Engineer: The target is an EthD domain-containing protein from Actinomycetes: MYDIVVIYRRPADPGAFDRYYRETHVPLVLAIPELVEFIWNKVDSTDPDAPYVIARLTYPDAETAGRASNSPEGLTCSADVANFGQAGSVAYGSERQPVAGR

The starting binder is a nanobody, numbered sequentially rather than by an antibody scheme: EVQLVESGGGLVQPGGSLRLSCAASGFTSRFYTTAWFRQAPGKEREGVSGIEGVGGGTYYADSVKGRFTISSDNAKNTVYLQMNSLRPEDTAVYYCARVEAIWSNILNEANYDYWGKGTLVTVSS

Predicted structure:
């Protein structure tokens, strides 16, 4: 499994961020081909320097993640970040390290 | 040891073309961004173009759109900057930079961890 982790900085208007993300961005992410799993977490902090949202997109492997990111749906998702992520964001790719039985 | 090595700089007449290469070695991650920055004498370094290793998204500064094209050859671990219709204002040292992430502001030099030593491009009659 290969995870793309996206970290968003705290926006100027958190309510507007949440509404747009939930109502517009999430459906765009769910349209990405070969996506195994998608979650987004609200970071449990009020520190303005802490991350605001951490999202995880799971694919079978890095090659599939690359192909999916390059699809029309993947490119649409990347472009959509400009509509809600103005405070800044960063994405990392990561190889999942499985833990047996758990 | 990780390295970025630029090549392809030189002297060219206005209206000419050059292709810069950035050869990467020692990097094992497929999740990265490579970008070109340039610094003219007496000026601050500025972002020129960038390319994502995953997804292949490309980005250009307004001053170079339509004239410059960034591309990659992943089999050779090399990123290219094709520079067409060169102007005297394009004269600068061009730096290749890489980060093992994708930042929302891809042409911000503060987001890059690895830097080449640069290659000089001179556009002059």
């Amino acid at each position: 499994m290969y995870d793309i982790v996206v970290i968003y900085r705290r926006p100027a208007d958190p309510g507007a961020f949440d509404r747009y993300y939930r109502e517009t961005h999430v459906p765009l992410v769910l349209a990405i081909p070969e996506l195994v799993e998608f979650i987004w977490n609200k970071v449990d902090s009020t520190d303005p320097d802490a991350p605001y949202v951490i999202a995880r997109l799971t694919y079978p492997d890095a090659e599939t993640a690359g192909r999916a990111s390059n699809s029309p749906e993947g490119l649409t998702c990347s472009a959509d970040v400009a509509n809600f992520g103005q405070a800044g964001s960063v994405a990392y790719g990561s190889e999942r390290q499985p833990v047996a039985g758990r | 040891e990780v390295q970025l090595v630029e090549s392809g700089g030189g002297l060219v007449q206005p209206g000419g073309s050059l292709r810069l290469s950035c050869a990467a070695s020692g990097f094992t991650s497929r999740f990265y961004t490579t970008a070109w920055f340039r610094q003219a004498p007496g000026k601050e370094r500025e972002g020129v173009s960038g390319i994502e290793g995953v997804g292949g998204g490309t980005y250009y500064a307004d001053s170079v759109k339509g004239r410059f094209t960034i591309s990659s050859d992943n089999a050779k671990n090399t990123v290219y900057l094709q520079m067409n219709s060169l102007r005297p204002e394009d004269t600068a040292v061009y730096y290749c930079a890489r980060v093992e992430a994708i930042w929302s502001n891809i042409l911000n030099e503060a987001n890059y961890d690895y830097w080449g030593k640069g290659t000089l491009v001179t556009v002059s009659s």

Where does it sit?

Analyst: Against the target's strand residues Ile4 and Ser89 to Gly93, and a helix around Gly66. All structures and outcomes here come from a prediction model, and real binding may differ.

Engineer: The first trial is Arg30→Lys/Ile102→Phe/Ser104→Asp. In CDR1, Arg30 grazes target Ala62. In CDR3, Ile102 and Ser104 make backbone hydrogen bonds with target Ala91 and Ser89, respectively. Verdict?

Analyst: Highly detrimental, by prediction, with no reliable pose. Ser104 makes another hydrogen bond to the target's Ser89 backbone, which aspartate might not replace, but any of the swaps could be responsible.

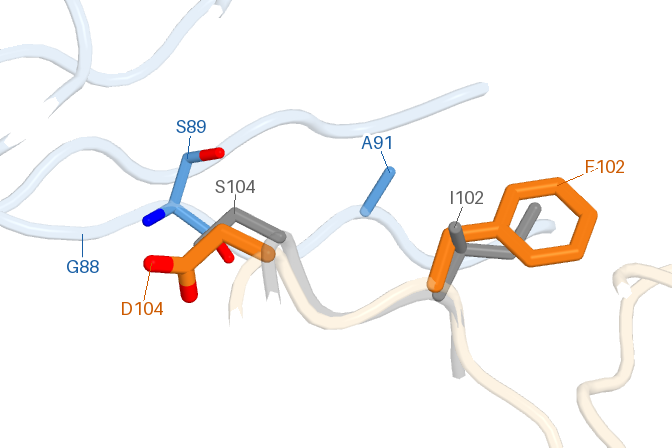
Ser104→Asp and Ile102→Phe near target Gly88, Ser89 and Ala91, with old side chains gray, new ones orange and target residues blue. In every panel, a dashed line is a polar contact in that particular model; some don't hold up in repeat predictions, and the text doesn't count them.

Engineer: CDR3's Ala101 rests against target Tyr92. Assuming the Ala101→Thr variant were built, would it beat the starting design at binding?

Analyst: Probably not; it is predicted to fall far short. The binder has no convincing placement, suggesting that a branched side chain crowds this spot beside the target strand.

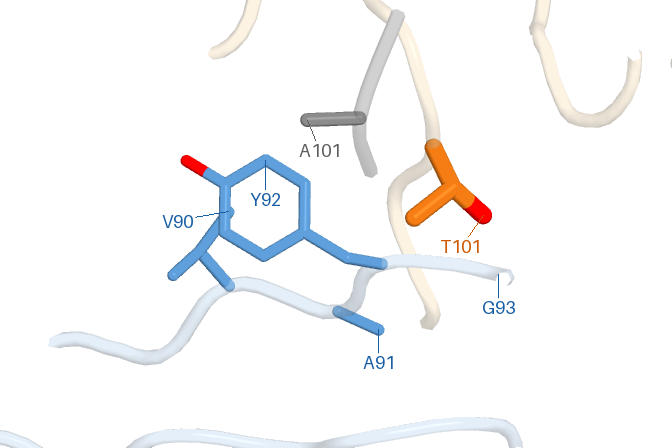
Ala101→Thr beside target Val90, Ala91, Tyr92 and Gly93.

Engineer: CDR1's Phe31 covers target Ile4, Ala91, Tyr92 and Gly93, while CDR2's Gly55 brushes target Ser69, Asn70 and Leu75. Say what Phe31→Ile/Gly55→Phe does to the interaction.

Analyst: Nothing notable; the modelled interaction holds, and the starting design stays. Ile31 keeps only target Tyr92 and Gly93, Phe55 reaches target Ile4, Ser69 and Ser78, and binder Arg30 settles against target Ala62. The gains may offset the losses.

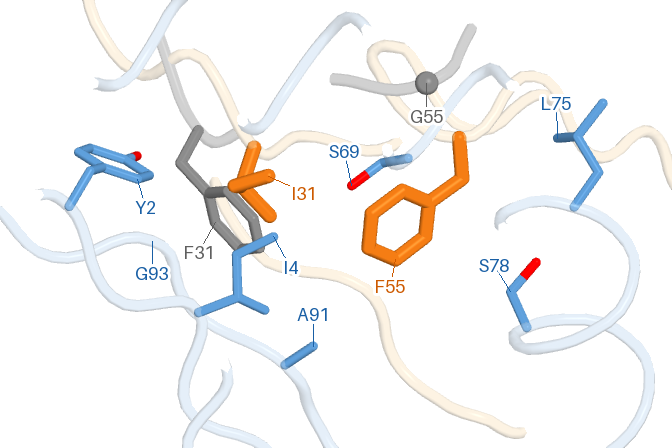
Phe31→Ile and Gly55→Phe among target Ile4, Ser69, Ser78, Ala91 and Gly93.

Engineer: Gly55→Leu/Trp103→Phe changes that same lightly touching glycine, plus the CDR3 tryptophan lying on target Val90. Would it help or hurt?

Analyst: Help, the model says, making this the best design so far. Leu55 contacts target Ile4 and Ser69, and its backbone hydrogen-bonds to target Asn70. Phe103 stays on target Val90, while binder Val54 leaves target Gly66. Leucine plausibly fills space that glycine leaves empty, though neither swap is tested alone.

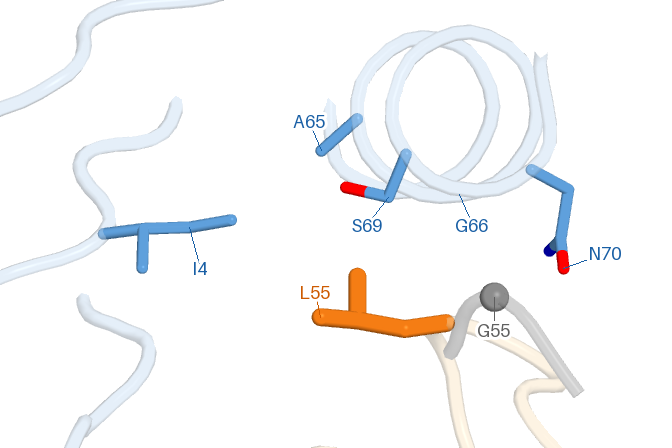
Gly55→Leu near target Ile4, Gly66, Ser69 and Asn70.

Engineer: With both carried forward, take Thr34→Ile, at a CDR1 position with no stable target contact. In which direction does it push binding?

Analyst: Upward, by prediction, so it is kept. Ile34 has no stable target contact either, so contacts don't explain the gain. A more hydrophobic side chain might support the binder's loops from within.

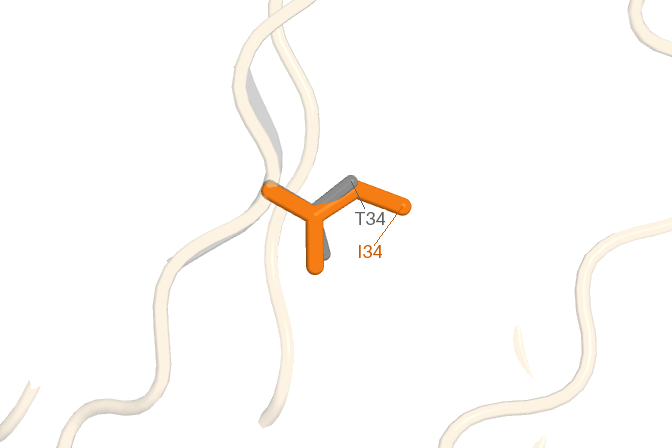
Thr34→Ile, with no target residue close enough to draw.

Engineer: Ala101→Gly removes the binder's methyl group next to target Tyr92. How would you describe its impact on binding?

Analyst: Strongly negative, most likely, and the model finds no dependable pose. Glycine may sacrifice packing and make CDR3 too flexible. Since threonine also fares badly, alanine seems to be a close fit.

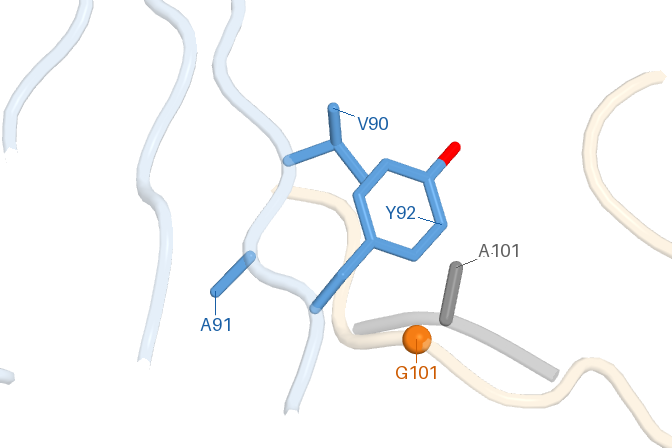
Ala101→Gly beside target Val90, Ala91 and Tyr92.

Engineer: Ala110 lies in CDR3 without lasting contact with the target. Verdict on Ala110→Lys?

Analyst: Neutral in the prediction, and not adopted. Lys110 also stays clear of the target, so its charge probably faces solvent.

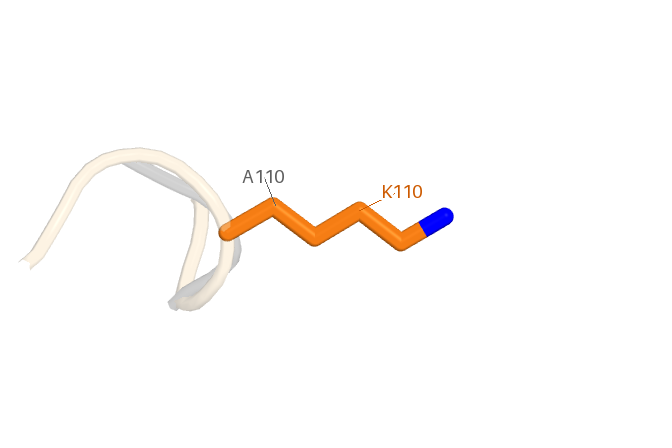
Ala110→Lys, with no target residue within drawing range.

Engineer: CDR2's Gly57 skims target Asn70, CDR3's Glu100 skims target Tyr92, and Phe103 leans on target Val90. Would a Gly57→Glu/Glu100→Leu/Phe103→His variant beat the best design so far?

Analyst: Probably not; its computed binding falls far short, with no trustworthy pose. Polar histidine may be a poor partner for the target's valine, but the swaps also move a negative charge, so the cause is unresolved.

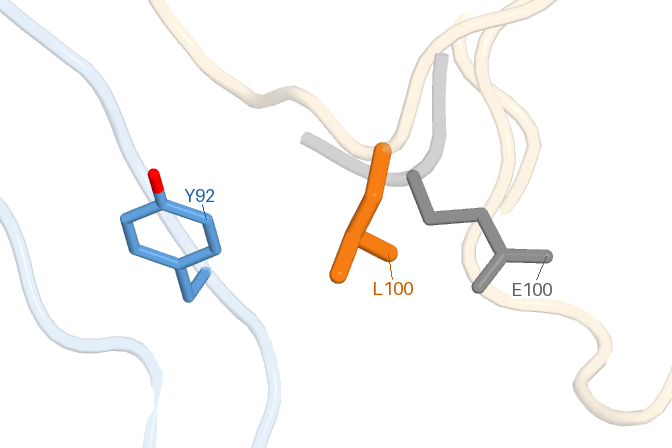
Glu100→Leu near target Tyr92, with the variant overlaid on the earlier design's pose.

Engineer: Binder Phe31 now spans target Tyr2, Ile4, Ala91, Tyr92 and Gly93, and binder Ala101 shares that Tyr92. Say what Phe31→His/Ala101→His does to the interaction.

Analyst: It is expected to loosen it greatly, and no clear placement emerges. Histidine could be too polar for the patch under position 31, too bulky for position 101, or both.

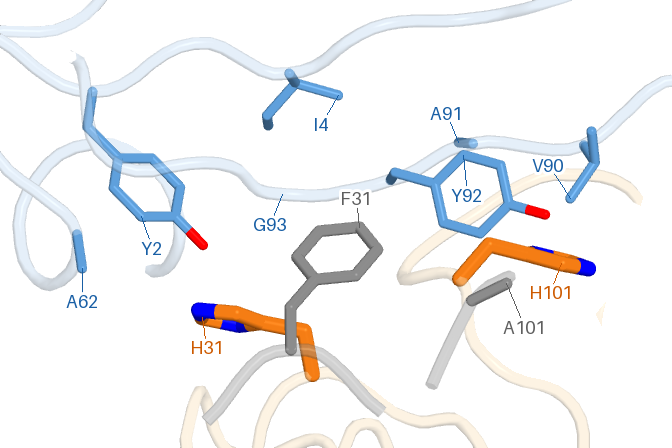
Phe31→His and Ala101→His near target Tyr2, Ile4 and Val90 to Gly93.

Engineer: Phe31→Leu/Gly57→Gln/Phe103→Ser replaces the ring on that patch, the glycine grazing target Asn70 and the ring on target Val90. Help or hurt?

Analyst: Hurt, and badly, according to the model, which cannot place the binder with confidence. Removing both aromatic rings probably costs buried hydrophobic surface, although the glutamine may contribute too.

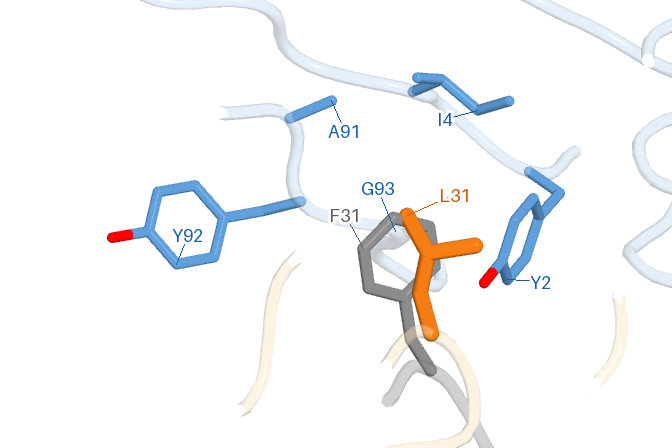
Phe31→Leu against target Tyr2, Ile4, Ala91, Tyr92 and Gly93.

Engineer: Phe31→Asp/Ser104→Gln alters the same CDR1 ring and the serine hydrogen-bonded to target Ser89. In which direction does it push binding?

Analyst: Steeply downward, as computed, leaving no credible pose. Burying a charge on a largely nonpolar patch is usually costly, and glutamine may be too long to reproduce serine's hydrogen bonding.

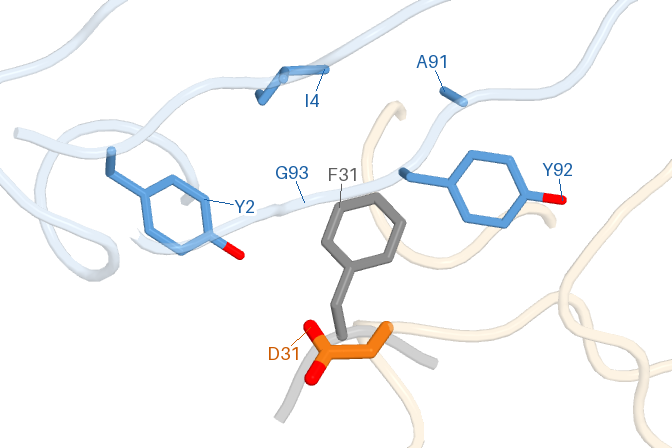
Phe31→Asp near target Tyr2, Ile4 and Ala91 to Gly93.

Engineer: CDR2's Val54 now touches target Ala62, Leu55 meets target Ile4, Ser69 and Asn70, and Ala101 sits on target Tyr92. How would you describe the impact of Val54→Leu/Leu55→Phe/Ala101→Pro?

Analyst: Very negative, the prediction suggests, with the pose uncertain. Proline could distort CDR3 just before it pairs with the target strand. Phe55 is accommodated in an earlier trial, making it a less likely culprit, though its neighbours differ here.

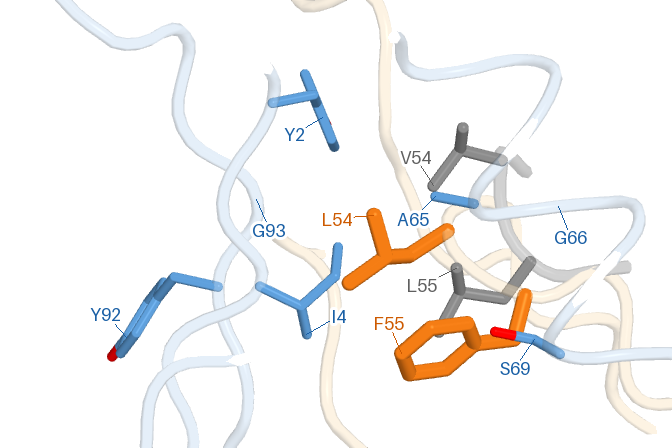
Leu55→Phe and Val54→Leu, overlaid on the earlier design's pose, near target Tyr2, Ile4, Gly66 and Ser69.

Engineer: Binder Phe31 covers the patch around target Tyr92, Val54 meets target Ala62, and Ser104 bonds to target Ser89. Verdict on Phe31→Val/Val54→Lys/Ser104→Tyr?

Analyst: Severely detrimental in the model, with no settled arrangement. Valine may cover too little of the patch, and tyrosine may crowd the strand's edge. The added lysine charge cannot be ruled out either.

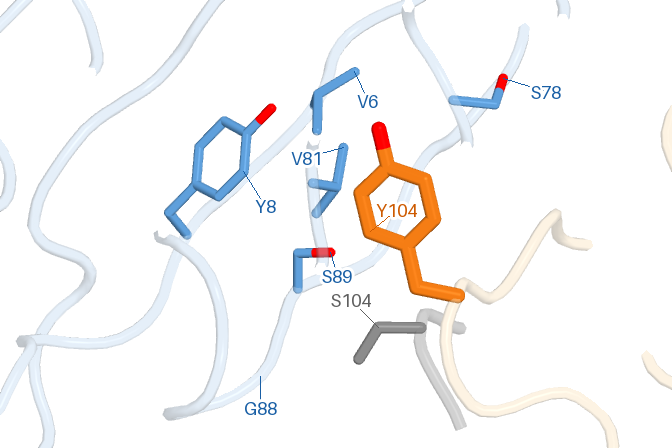
Ser104→Tyr, overlaid on the earlier design's pose, near target Val6, Tyr8, Val81 and Ser89.

Engineer: CDR2's Glu52 has no persistent target contact. If the Glu52→Asn variant were built, would it beat the best design so far?

Analyst: Probably not; they are predicted to be about even, so the swap is left out. Asn52 also lacks a steady partner on the target, suggesting that this charge matters little by itself.

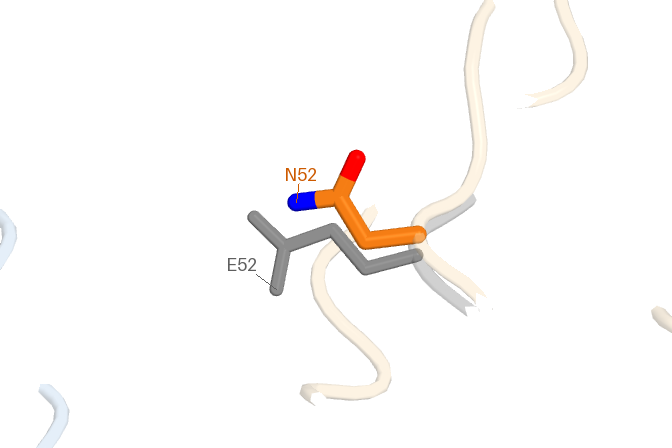
Glu52→Asn, with no target residue near enough to show.

Engineer: Binder Phe31 and Leu55 both touch target Ile4 among their other partners, and Ile102 pairs its backbone with target Ala91. Say what Phe31→Met/Leu55→Asn/Ile102→Leu does to the interaction.

Analyst: It sharply loosens the predicted interaction, and no pose is reliable. Flexible methionine and polar asparagine could weaken the hydrophobic packing around target Ile4, but this trial cannot separate the swaps.

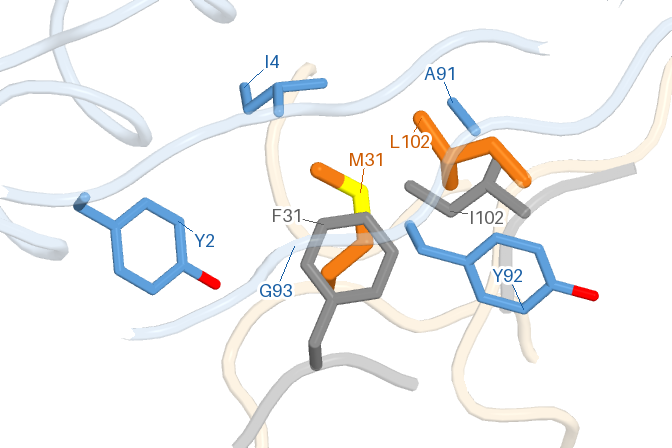
Phe31→Met and Ile102→Leu near target Tyr2, Ile4 and Ala91 to Gly93.

Engineer: Glu52→Asn/Ile102→Leu/Asp113→Lys changes that backbone partner of target Ala91, plus acidic residues in CDR2 and CDR3 that lack stable target contacts. Would it help or hurt?

Analyst: Help, by prediction, and it becomes the best design so far. Leu102 keeps the backbone bond, Asn52 and Lys113 make no steady contact, and binder Phe31 loses target Ile4. Those contacts don't explain the gain. Since Glu52→Asn alone is neutral, the benefit may come from the other swaps or the combination, perhaps through loop shape or overall charge.

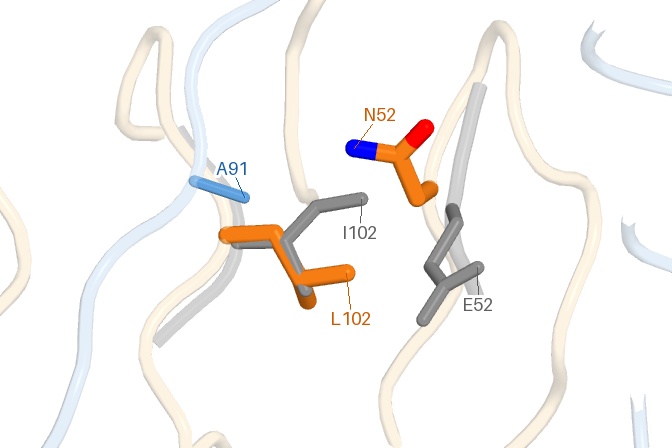
Ile102→Leu and Glu52→Asn, shown with target Ala91.

Engineer: In that design, binder Arg30 lies against target Ala62 and forms a salt bridge with target Glu95, while Ser104 still bonds to target Ser89. In which direction does Arg30→Tyr/Ser104→Met push binding?

Analyst: Far downward, as modelled. Tyr30 only grazes target Glu95, and binder Val54 loses target Ala62. Met104 keeps the backbone pairing and reaches target Ala82, Gly85 and Gln86, but lacks serine's additional hydrogen bond. The new packing apparently cannot make up for the lost polar interactions.

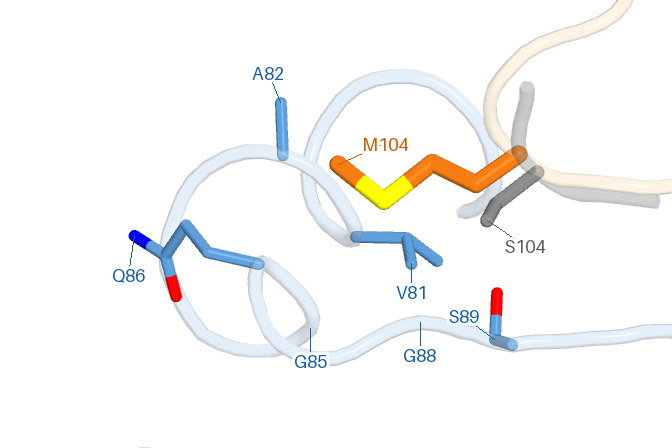
Ser104→Met among target Ala82, Gly85, Gln86 and Ser89.

Engineer: Binder Arg30 bridges to target Glu95, Phe31 covers target Ala91 to Gly93, and CDR2's Gly56 brushes target Asn70. How would you describe the impact of Arg30→Gln/Phe31→Ser/Gly56→His?

Analyst: Most likely very negative, with the model unable to settle on a pose. CDR1 gives up both a charge and an aromatic face, which could explain it, and histidine might also strain CDR2.

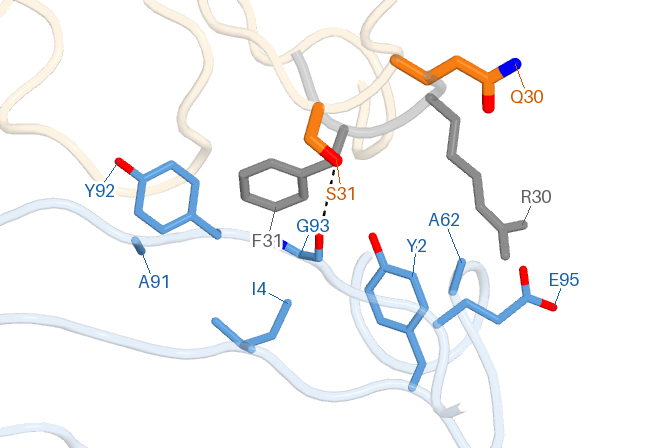
Phe31→Ser and Arg30→Gln near target Ala62, Ala91, Tyr92, Gly93 and Glu95.

Engineer: Which design is best overall?

Analyst: The one carrying Thr34→Ile/Glu52→Asn/Gly55→Leu/Ile102→Leu/Trp103→Phe/Asp113→Lys. It is predicted to bind far better than the start, with a confidently modelled interface: EVQLVESGGGLVQPGGSLRLSCAASGFTSRFYTIAWFRQAPGKEREGVSGINGVLGGTYYADSVKGRFTISSDNAKNTVYLQMNSLRPEDTAVYYCARVEALFSNILNEANYKYWGKGTLVTVSS

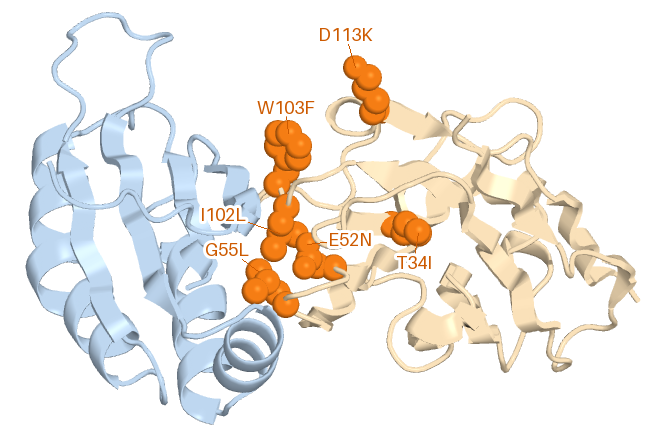
The final complex, with the target pale blue, the binder pale orange and side chains that differ from the start as orange spheres.

Engineer: So what does this target want from a binder?

Analyst: The predictions favor a CDR3 that pairs with the target's strand, through backbone hydrogen bonds from binder positions 102 and 104 to target Ala91 and Ser89. Along that loop, they favor alanine at 101 against target Tyr92, leucine or isoleucine at 102, an aromatic such as phenylalanine at 103 on target Val90, and a small, hydrogen-bonding serine at 104.

In the other loops, they favor Arg30 opposite target Glu95, Phe31 over target Ala91 to Gly93, Val54 by target Ala62, and hydrophobic Leu55 against target Ile4 and Ser69. Binder Ile34 helps without steady contact.

The clearest thing to avoid is resizing binder Ala101, where threonine and glycine each do great predicted harm alone. Polar residues at binder positions 31, 55 or 103, replacing Ser104 and losing the salt bridge also look risky, though that evidence comes only from combined swaps.